Editing a minibinder against a CheY-like response regulator

The target is a CheY-like two-component response regulator from Rhodospirillales, possibly a single domain of it: MDKQTIDYSRYRILVVEDQPFVRRTIVQILGQIGFRDIAEADNGESAMFECIRVNPDLIVCDIDMKPVTGLQFLAHLRASTEAANPRAPVVFLTNHTESEIVKQAMALGVNGFVVKPPSFAALKERMDRLLGGR

The starting binder has 78 residues: SERERKIERVLDLLRELKRLIKSPRLKERYAKSIESTERKIERIDSLSEIKLRALIETLKFLIELAEKESEEEEAEEQ

In silico complex, binder last:
């Protein structure tokens, strides 16, 4: 019960998803969890733009985007000298769990996965793990 | 000024990105990214310093990717 006291409203979260309906659904779920400062991007280069502009505390990102995939975005973020928080936790949204994609994401320092379509419970568990100091 | 240099840098990087996108496939692949960038710079002289820095980094990232994809297309054609 002690882990139920996270104040999500203190954190800026960036949602990266190229499909508008899916993106709105994710934003609604995060709002239900308690996030209030939610930035949005619809592709990997816009996500990088927003990382520099708003400096999010954590990122939820679709892995399958074009031309900049989620893996390419993560690689660039982790190597960036211009981002204020290049170590920001990243959770990938994925339609599948192919082992090669997972291995690449782990090598790049991803902080978790959620299978699409994301549920409230799956997102909340992942956000709690990242914000709870585990 | 330093701001004027950043504005020139954004424009130069956008021109470089367009030069790298030679094939119809690459043009289609990057079309949305170029349109988004062009909307952001419609009023480039009113963009904040942080937005100019974000554009420069984003364009450098796109150029890096486009260079690799262009080289891969040329290698596949041989």
């Amino acid at each position: 019960m002690d882990k139920q006291t996270i104040d999500y409203s203190r954190y800026r979260i960036l949602v990266v998803e190229d499909q508008p309906f899916v993106r709105r659904t994710i934003v609604q779920i995060l709002g239900q969890i308690g996030f209030r400062d939610i930035a949005e991007a619809d592709n990997g280069e816009s996500a990088m733009f927003e990382c520099i502009r708003v400096n999010p505390d954590l990122i939820v990102c679709d892995i399958d985007m074009k031309p900049v995939t989620g893996l390419q975005f993560l690689a660039h973020l982790r190597a960036s000298t211009e981002a204020a928080n290049p170590r920001a936790p990243v959770v990938f949204l994925t339609n599948h769990t192919e082992s090669e994609i997972v291995k690449q994401a782990m090598a790049l320092g991803v902080n978790g996965f959620v299978v699409k379509p994301p549920s409230f419970a799956a997102l909340k568990e992942r956000m709690d793990r990242l914000l709870g100091g585990r | 000024s330093e701001r004027e240099r950043k504005i020139e840098r954004v424009l130069d990087l956008l021109r470089e990105l367009k030069r790298l996108i030679k094939s119809p496939r690459l043009k289609e692949r990057y079309a949305k990214s170029i349109e988004s960038t062009e909307r952001k710079i419609e009023r480039i002289d009113s963009l904040s310093e942080i937005k100019l820095r974000a554009l420069i980094e984003t364009l450098k990232f796109l150029i890096e990717l486009a260079e690799k994809e262009s080289e891969e297309e040329e290698a596949e054609e041989q």

The site combines hydrophobic target residues, including Met48, Phe49, Ile52 and Phe73 on helices and Pro67 and Val68 on a loop, with polar ones such as Glu45, Gln72, His76 and Glu82. The binder lays its third helix across this surface, with further contacts from helix 2. Every structure and outcome described here is computed, and none comes from a measurement. Each design is compared with the parent sequence, meaning the best one found up to that point.

1. Q: What does E28R, a charge reversal on binder helix 2, do?
A: Predicted binding is improved. Neither the old glutamate nor the new arginine keeps a steady contact with the target, so the interface offers no direct explanation. E28R joins the parent sequence.

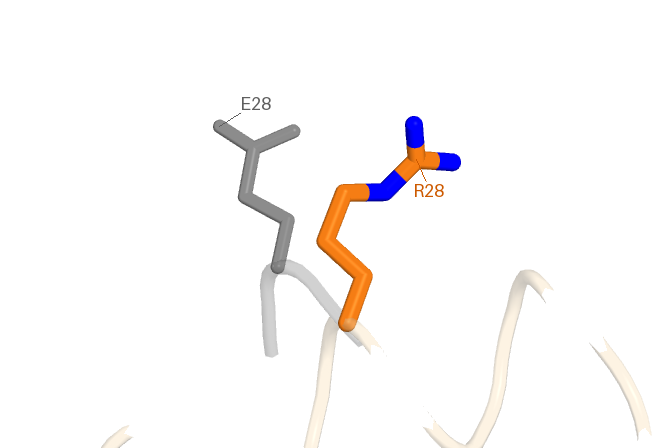
E28R has no target residue near enough to draw; close-ups show the old side chain in gray, the new one in orange and target residues in blue. These views use one predicted model apiece and draw its polar contacts as dashes; the discussion ignores those that don't recur across predictions.

2. Q: How does F61L, in helix 3, fare?
A: The calculation disfavors it. Binder Phe61 lies against target Glu45, Met48, Val68, Gln72, Phe73 and His76, while leucine reaches only Met48, Val68 and His76. Although some contacts form elsewhere, the smaller side chain probably covers this patch less well than a broad ring. Phe61 stays.

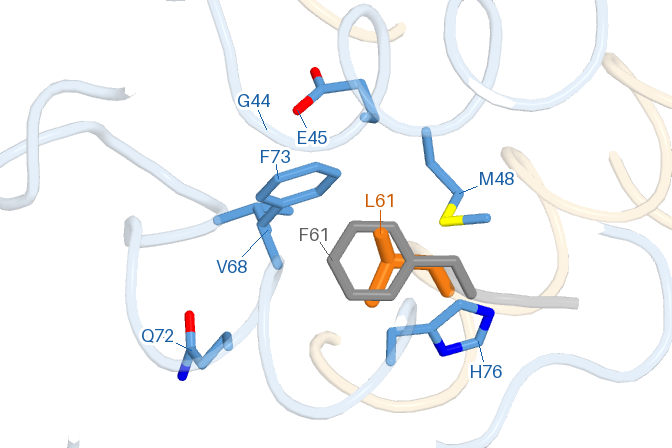
F61L with target Glu45, Met48, Val68, Gln72, Phe73 and His76.

3. Q: What happens when E57Y swaps an acid for an aromatic residue in helix 3?
A: Predicted binding is greatly reduced. Binder Glu57 hydrogen-bonds to target His76 and Ser80 while resting against Met48, Ile52 and Glu82. Tyrosine preserves that packing and the Ser80 bond but loses His76, and contacts shift at binder Thr58 and Phe61. The missing histidine bond is a plausible cause, and the edit is dropped.

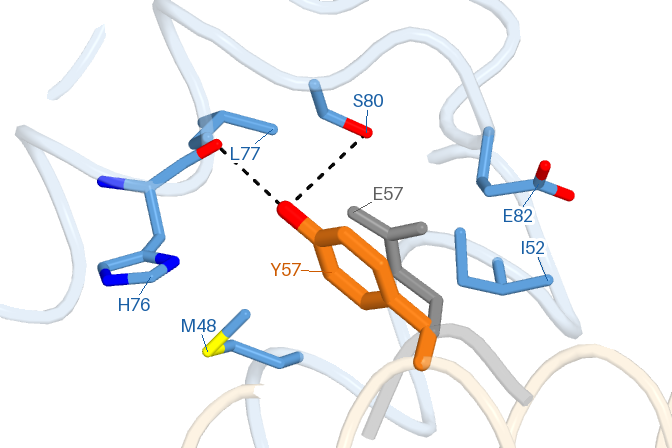
E57Y among target Met48, Ile52, His76, Ser80 and Glu82.

4. Q: What about L65P, farther along helix 3?
A: Predicted binding is essentially unchanged. Binder Leu65 touches target Val68 and Gln72, whereas proline meets only Val68. Proline usually strains a helix, but new contacts, such as binder Tyr30 with target Pro67, may compensate. The parent sequence stands.

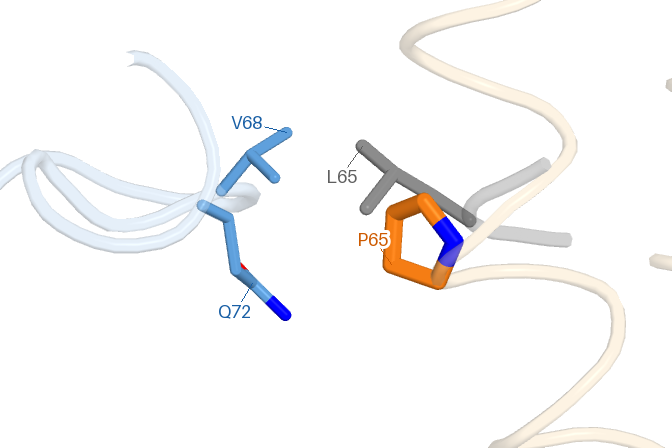
L65P beside target Val68 and Gln72.

5. Q: How does the helix 3 charge reversal K51E compare?
A: It comes out about level and is not adopted. Both lysine and glutamate lie against target Phe49 and Arg53. An acid could in principle pair with that arginine, but no salt bridge appears, suggesting that this position mainly contributes packing.

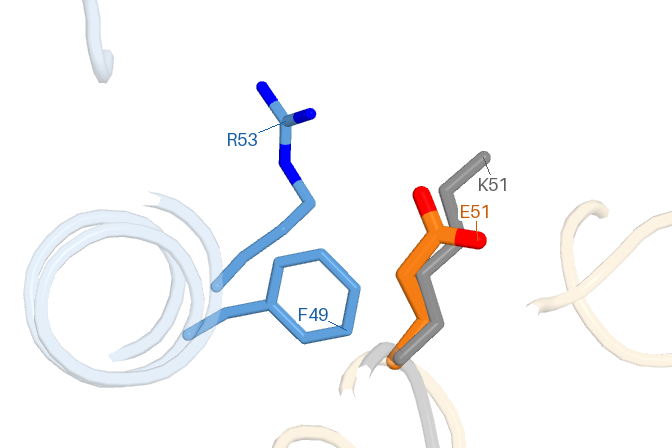
K51E beside target Phe49 and Arg53.

6. Q: What does E57N, bringing a neutral amide into helix 3, do?
A: It is strongly disfavored and discarded. The calculation cannot place this binder on the target with confidence. Asparagine is shorter than glutamate and uncharged, so it may be unable to reproduce the hydrogen bonds to target His76 and Ser80.

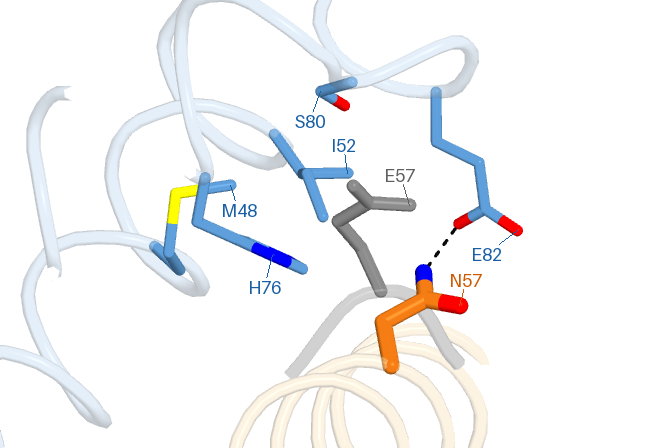
E57N with target Met48, Ile52, His76, Ser80 and Glu82.

7. Q: What follows from making E57H and F61H together in helix 3?
A: Predicted binding falls sharply, and no reliable bound arrangement emerges. The design replaces both the glutamate that bonds to target His76 and Ser80 and the hydrophobic ring covering Met48, Val68 and Phe73. Either loss could matter, and their shares cannot be separated. Neither edit is kept.

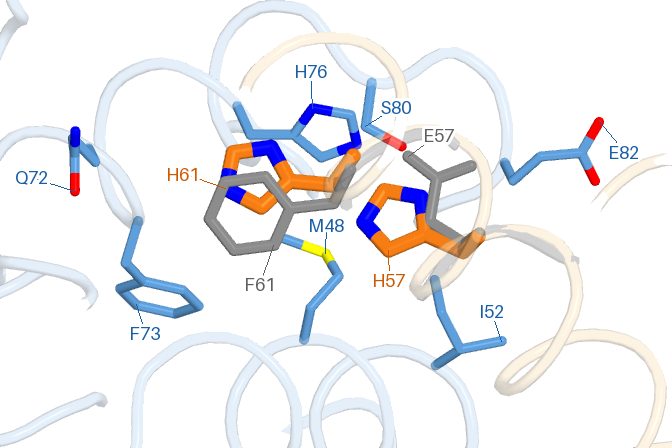
E57H and F61H laid onto the parent's pose, with target Met48, Phe73, His76 and Ser80.

8. Q: How do L65V and E77A, both in helix 3, fare together?
A: The calculation favors the pair. Binder Val65 touches target Val68 and Gln72 just as leucine does, and binder position 77 has no lasting contact before or after. Elsewhere, a salt bridge forms between binder Arg53 and target Glu82, while binder Glu64 loses its hydrogen bond to target His76, among other shifts. Neither edit can be credited alone, and both enter the parent sequence.

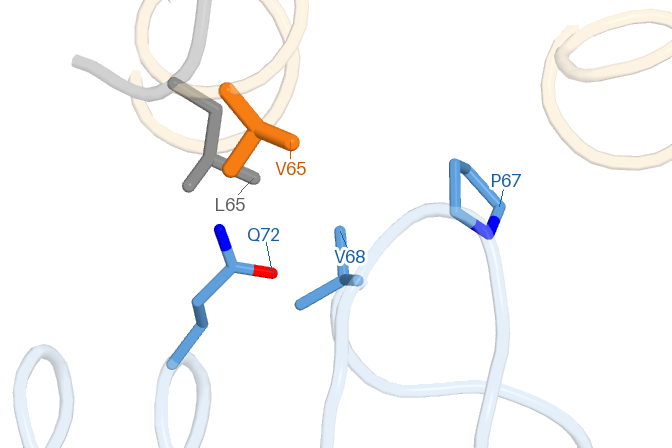
L65V near target Pro67, Val68 and Gln72.

9. Q: What is the effect of A54I, a larger hydrophobic residue in helix 3?
A: Predicted binding is much reduced. Binder Ala54 sets its methyl group against target Phe49 and Ile52, but with isoleucine the binder's placement becomes uncertain. Hydrophobic chemistry suits those neighbors, so the likely problem is room. Alanine remains.

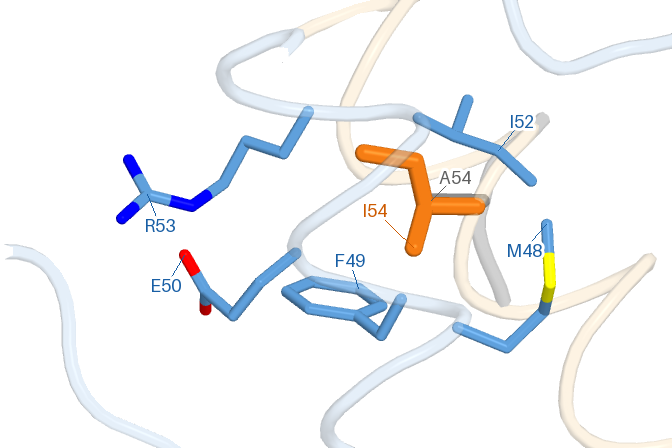
A54I laid onto the parent's pose, near target Met48, Phe49, Ile52 and Arg53.

10. Q: How does E57F, in helix 3, compare?
A: It is heavily disfavored and left behind. Phenylalanine contacts target Met48, Ile52, His76, Ser80 and Glu82, yet cannot make glutamate's hydrogen bonds to His76 and Ser80. Extra packing apparently does not substitute for those polar interactions.

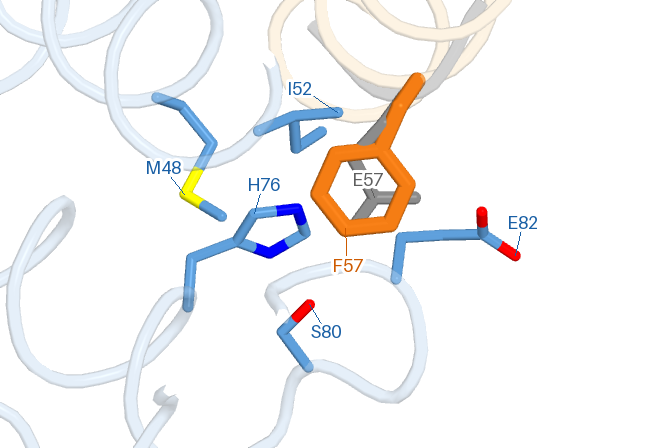
E57F among target Met48, Ile52, His76, Ser80 and Glu82.

11. Q: What happens when A54E adds an acid to helix 3?
A: Predicted binding drops steeply, leaving no dependable model of the complex. Glutamate would bring both length and charge to the spot where alanine meets target Phe49 and Ile52. As with isoleucine, crowding is a reasonable inference, and the edit is rejected.

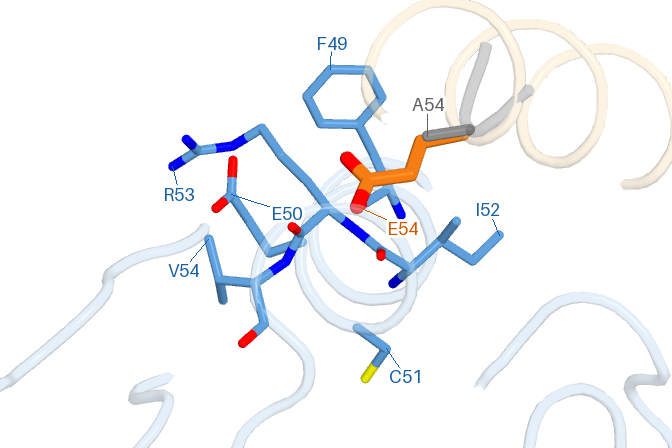
A54E laid onto the parent's pose, near target Phe49, Glu50, Ile52 and Arg53.

12. Q: What do R29K in helix 2 and A54Y in helix 3 do together?
A: The pair is strongly disfavored and set aside. In the parent sequence, binder Arg29 touches target Pro67 and the similarly charged Lys66, while binder Ala54 faces target Phe49 and Ile52. The new design has no trustworthy placement. A bulky tyrosine fits the crowding explanation, though R29K may contribute.

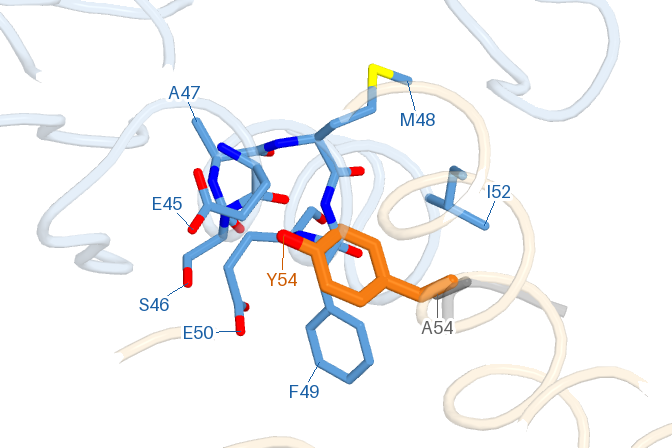
A54Y laid onto the parent's pose, near target Glu45, Met48, Phe49 and Ile52.

13. Q: What about R53D with L62K, both in helix 3?
A: Predicted binding is greatly reduced, and the binding mode is unresolved. Aspartate would turn binder Arg53's salt bridge with target Glu82 into a meeting of like charges. Lysine replaces binder Leu62, which rests against target Glu45. It could attract that acid, but its separate effect is unknown. Both edits are dropped.

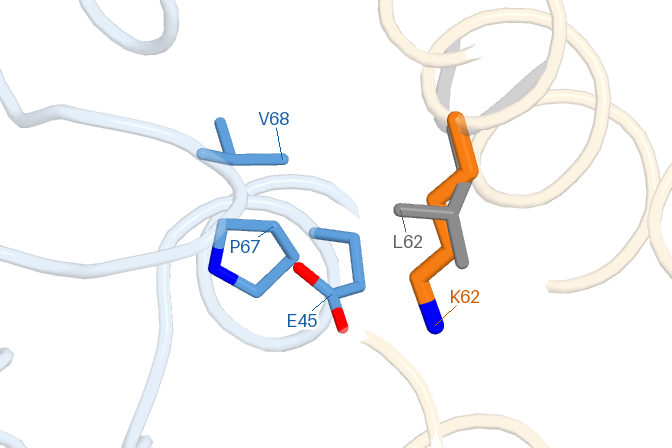
L62K laid onto the parent's pose, near target Glu45, Pro67 and Val68.

14. Q: How does K40I, on helix 2, fare?
A: The calculation disfavors it by a wide margin. Binder Lys40 leans on target Phe49, and the isoleucine design finds no convincing position on the target. A long, flexible lysine may reach the ring in a way a short, branched residue cannot. Lys40 stays.

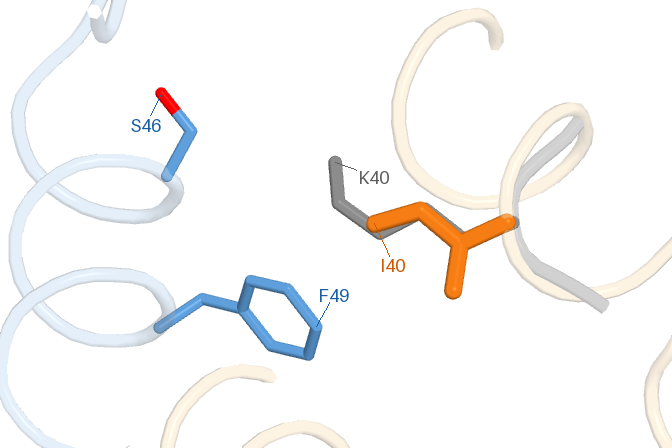
K40I beside target Ser46 and Phe49.

15. Q: What comes of pairing T58V and V65I in helix 3?
A: Predicted binding is about the same. Binder Val58 adds target Met48 and Phe49 to threonine's contact with Glu45, while binder Ile65 keeps target Gln72 but loses Val68. Binder Phe61 also gives up target Met48 and Phe73. Gains and losses may cancel, and the parent sequence is retained.

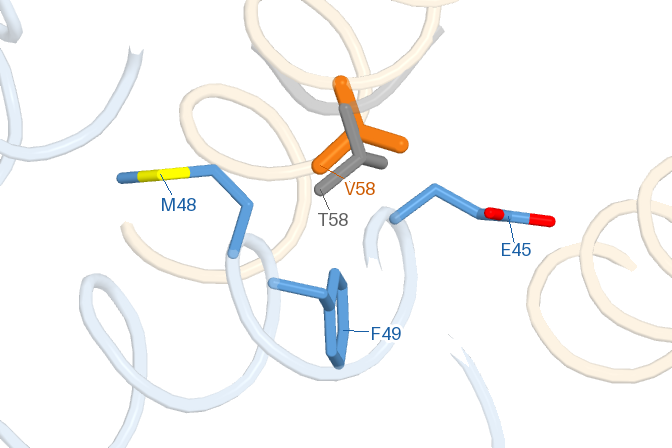
T58V with target Glu45, Met48 and Phe49.

16. Q: How do R29W in helix 2 and T58F in helix 3 fare together?
A: Predicted binding is far weaker, with no reliable structure to inspect. Large rings replace binder Arg29, beside target Lys66 and Pro67, and binder Thr58, against target Glu45. Either ring might crowd the interface, and neither is carried forward.

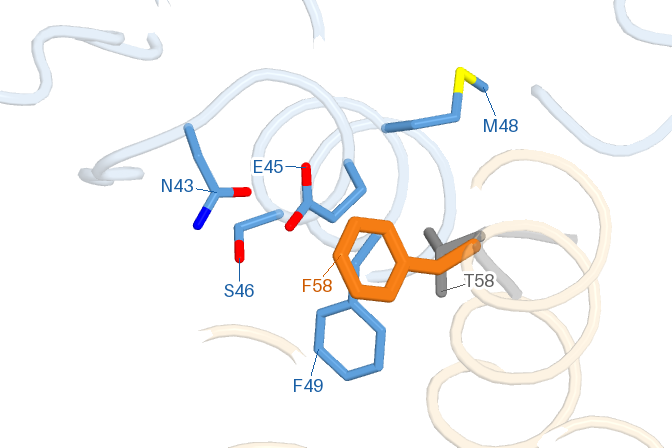
T58F laid onto the parent's pose, near target Glu45, Ser46, Met48 and Phe49.

17. Q: What does S33A, on helix 2, do?
A: It is strongly disfavored. Binder Ser33 hydrogen-bonds to target Glu45. Alanine touches Glu45 and Pro67 but lacks the hydroxyl needed for that bond, which suggests that this small polar link matters considerably. Serine is kept.

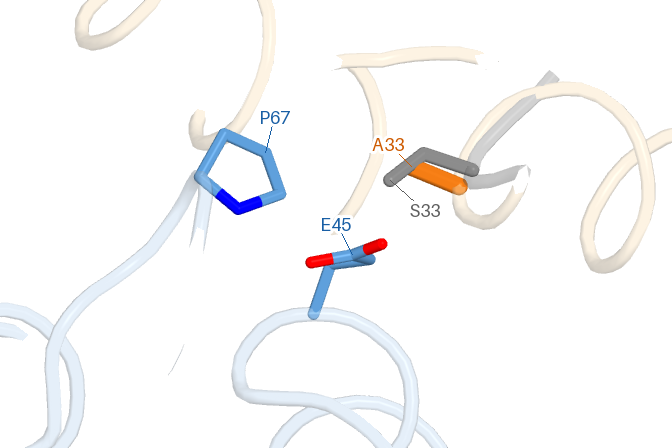
S33A beside target Glu45 and Pro67.

18. Q: What is the effect of A66V in helix 3?
A: Predicted binding improves, and the edit joins the parent sequence. Neither residue makes a persistent target contact. However, binder Glu57 regains its packing with target Met48, and binder Glu64 recovers its hydrogen bond to target His76. The benefit may be indirect, through a small adjustment of the helix.

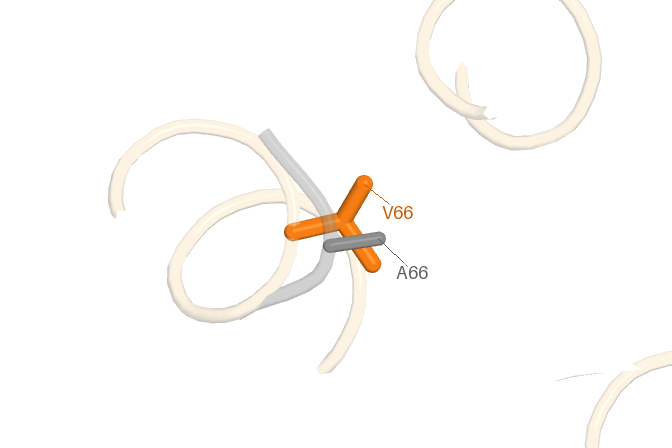
A66V, with no target residue near enough to draw.

19. Q: How does Y30W, a larger ring on helix 2, compare?
A: Predicted binding is effectively unchanged. Tryptophan keeps tyrosine's contact with target Pro67 and adds Val68, but binder Val65 loses its own contact with that valine. This looks like an even trade, and Tyr30 remains.

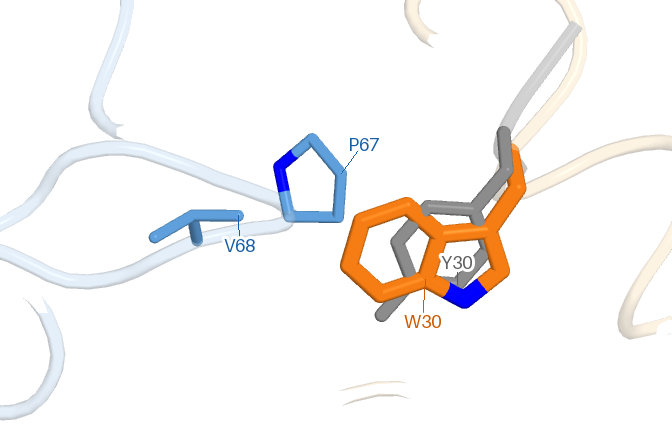
Y30W beside target Pro67 and Val68.

The best design overall carries E28R, L65V, A66V and E77A: SERERKIERVLDLLRELKRLIKSPRLKRRYAKSIESTERKIERIDSLSEIKLRALIETLKFLIEVVEKESEEEEAEAQ

Its predicted binding is greatly improved over the start, and its interface is modelled with confidence. Of the edited residues, only binder Val65 steadily touches the target, so direct contacts explain little of the gain.

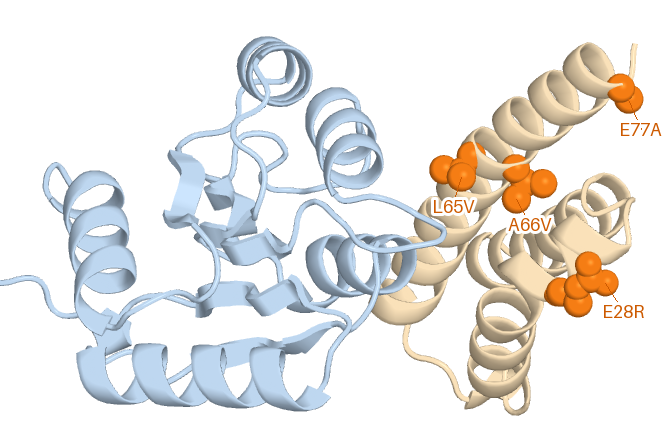
The final complex, with the target in pale blue, the binder in pale orange and side chains that differ from the start as orange spheres.

So what does this target want? The predictions favor an interface carried by binder positions 54, 57 and 61, along one face of helix 3. They prefer a small alanine at 54 against target Phe49 and Ile52, a glutamate at 57 bonding to target His76 and Ser80, and a broad phenylalanine at 61 over target Met48, Val68 and Phe73. On helix 2, they favor binder Ser33 for its hydroxyl toward target Glu45, and binder Lys40 alongside target Phe49.

Binder positions 30, 51 and 65 appear more tolerant, and residues outside the contact surface are worth exploring. The calculations argue against enlarging binder Ala54, shrinking Phe61, putting isoleucine in place of Lys40, or trading the hydrogen bonds of Ser33 and Glu57 for extra packing.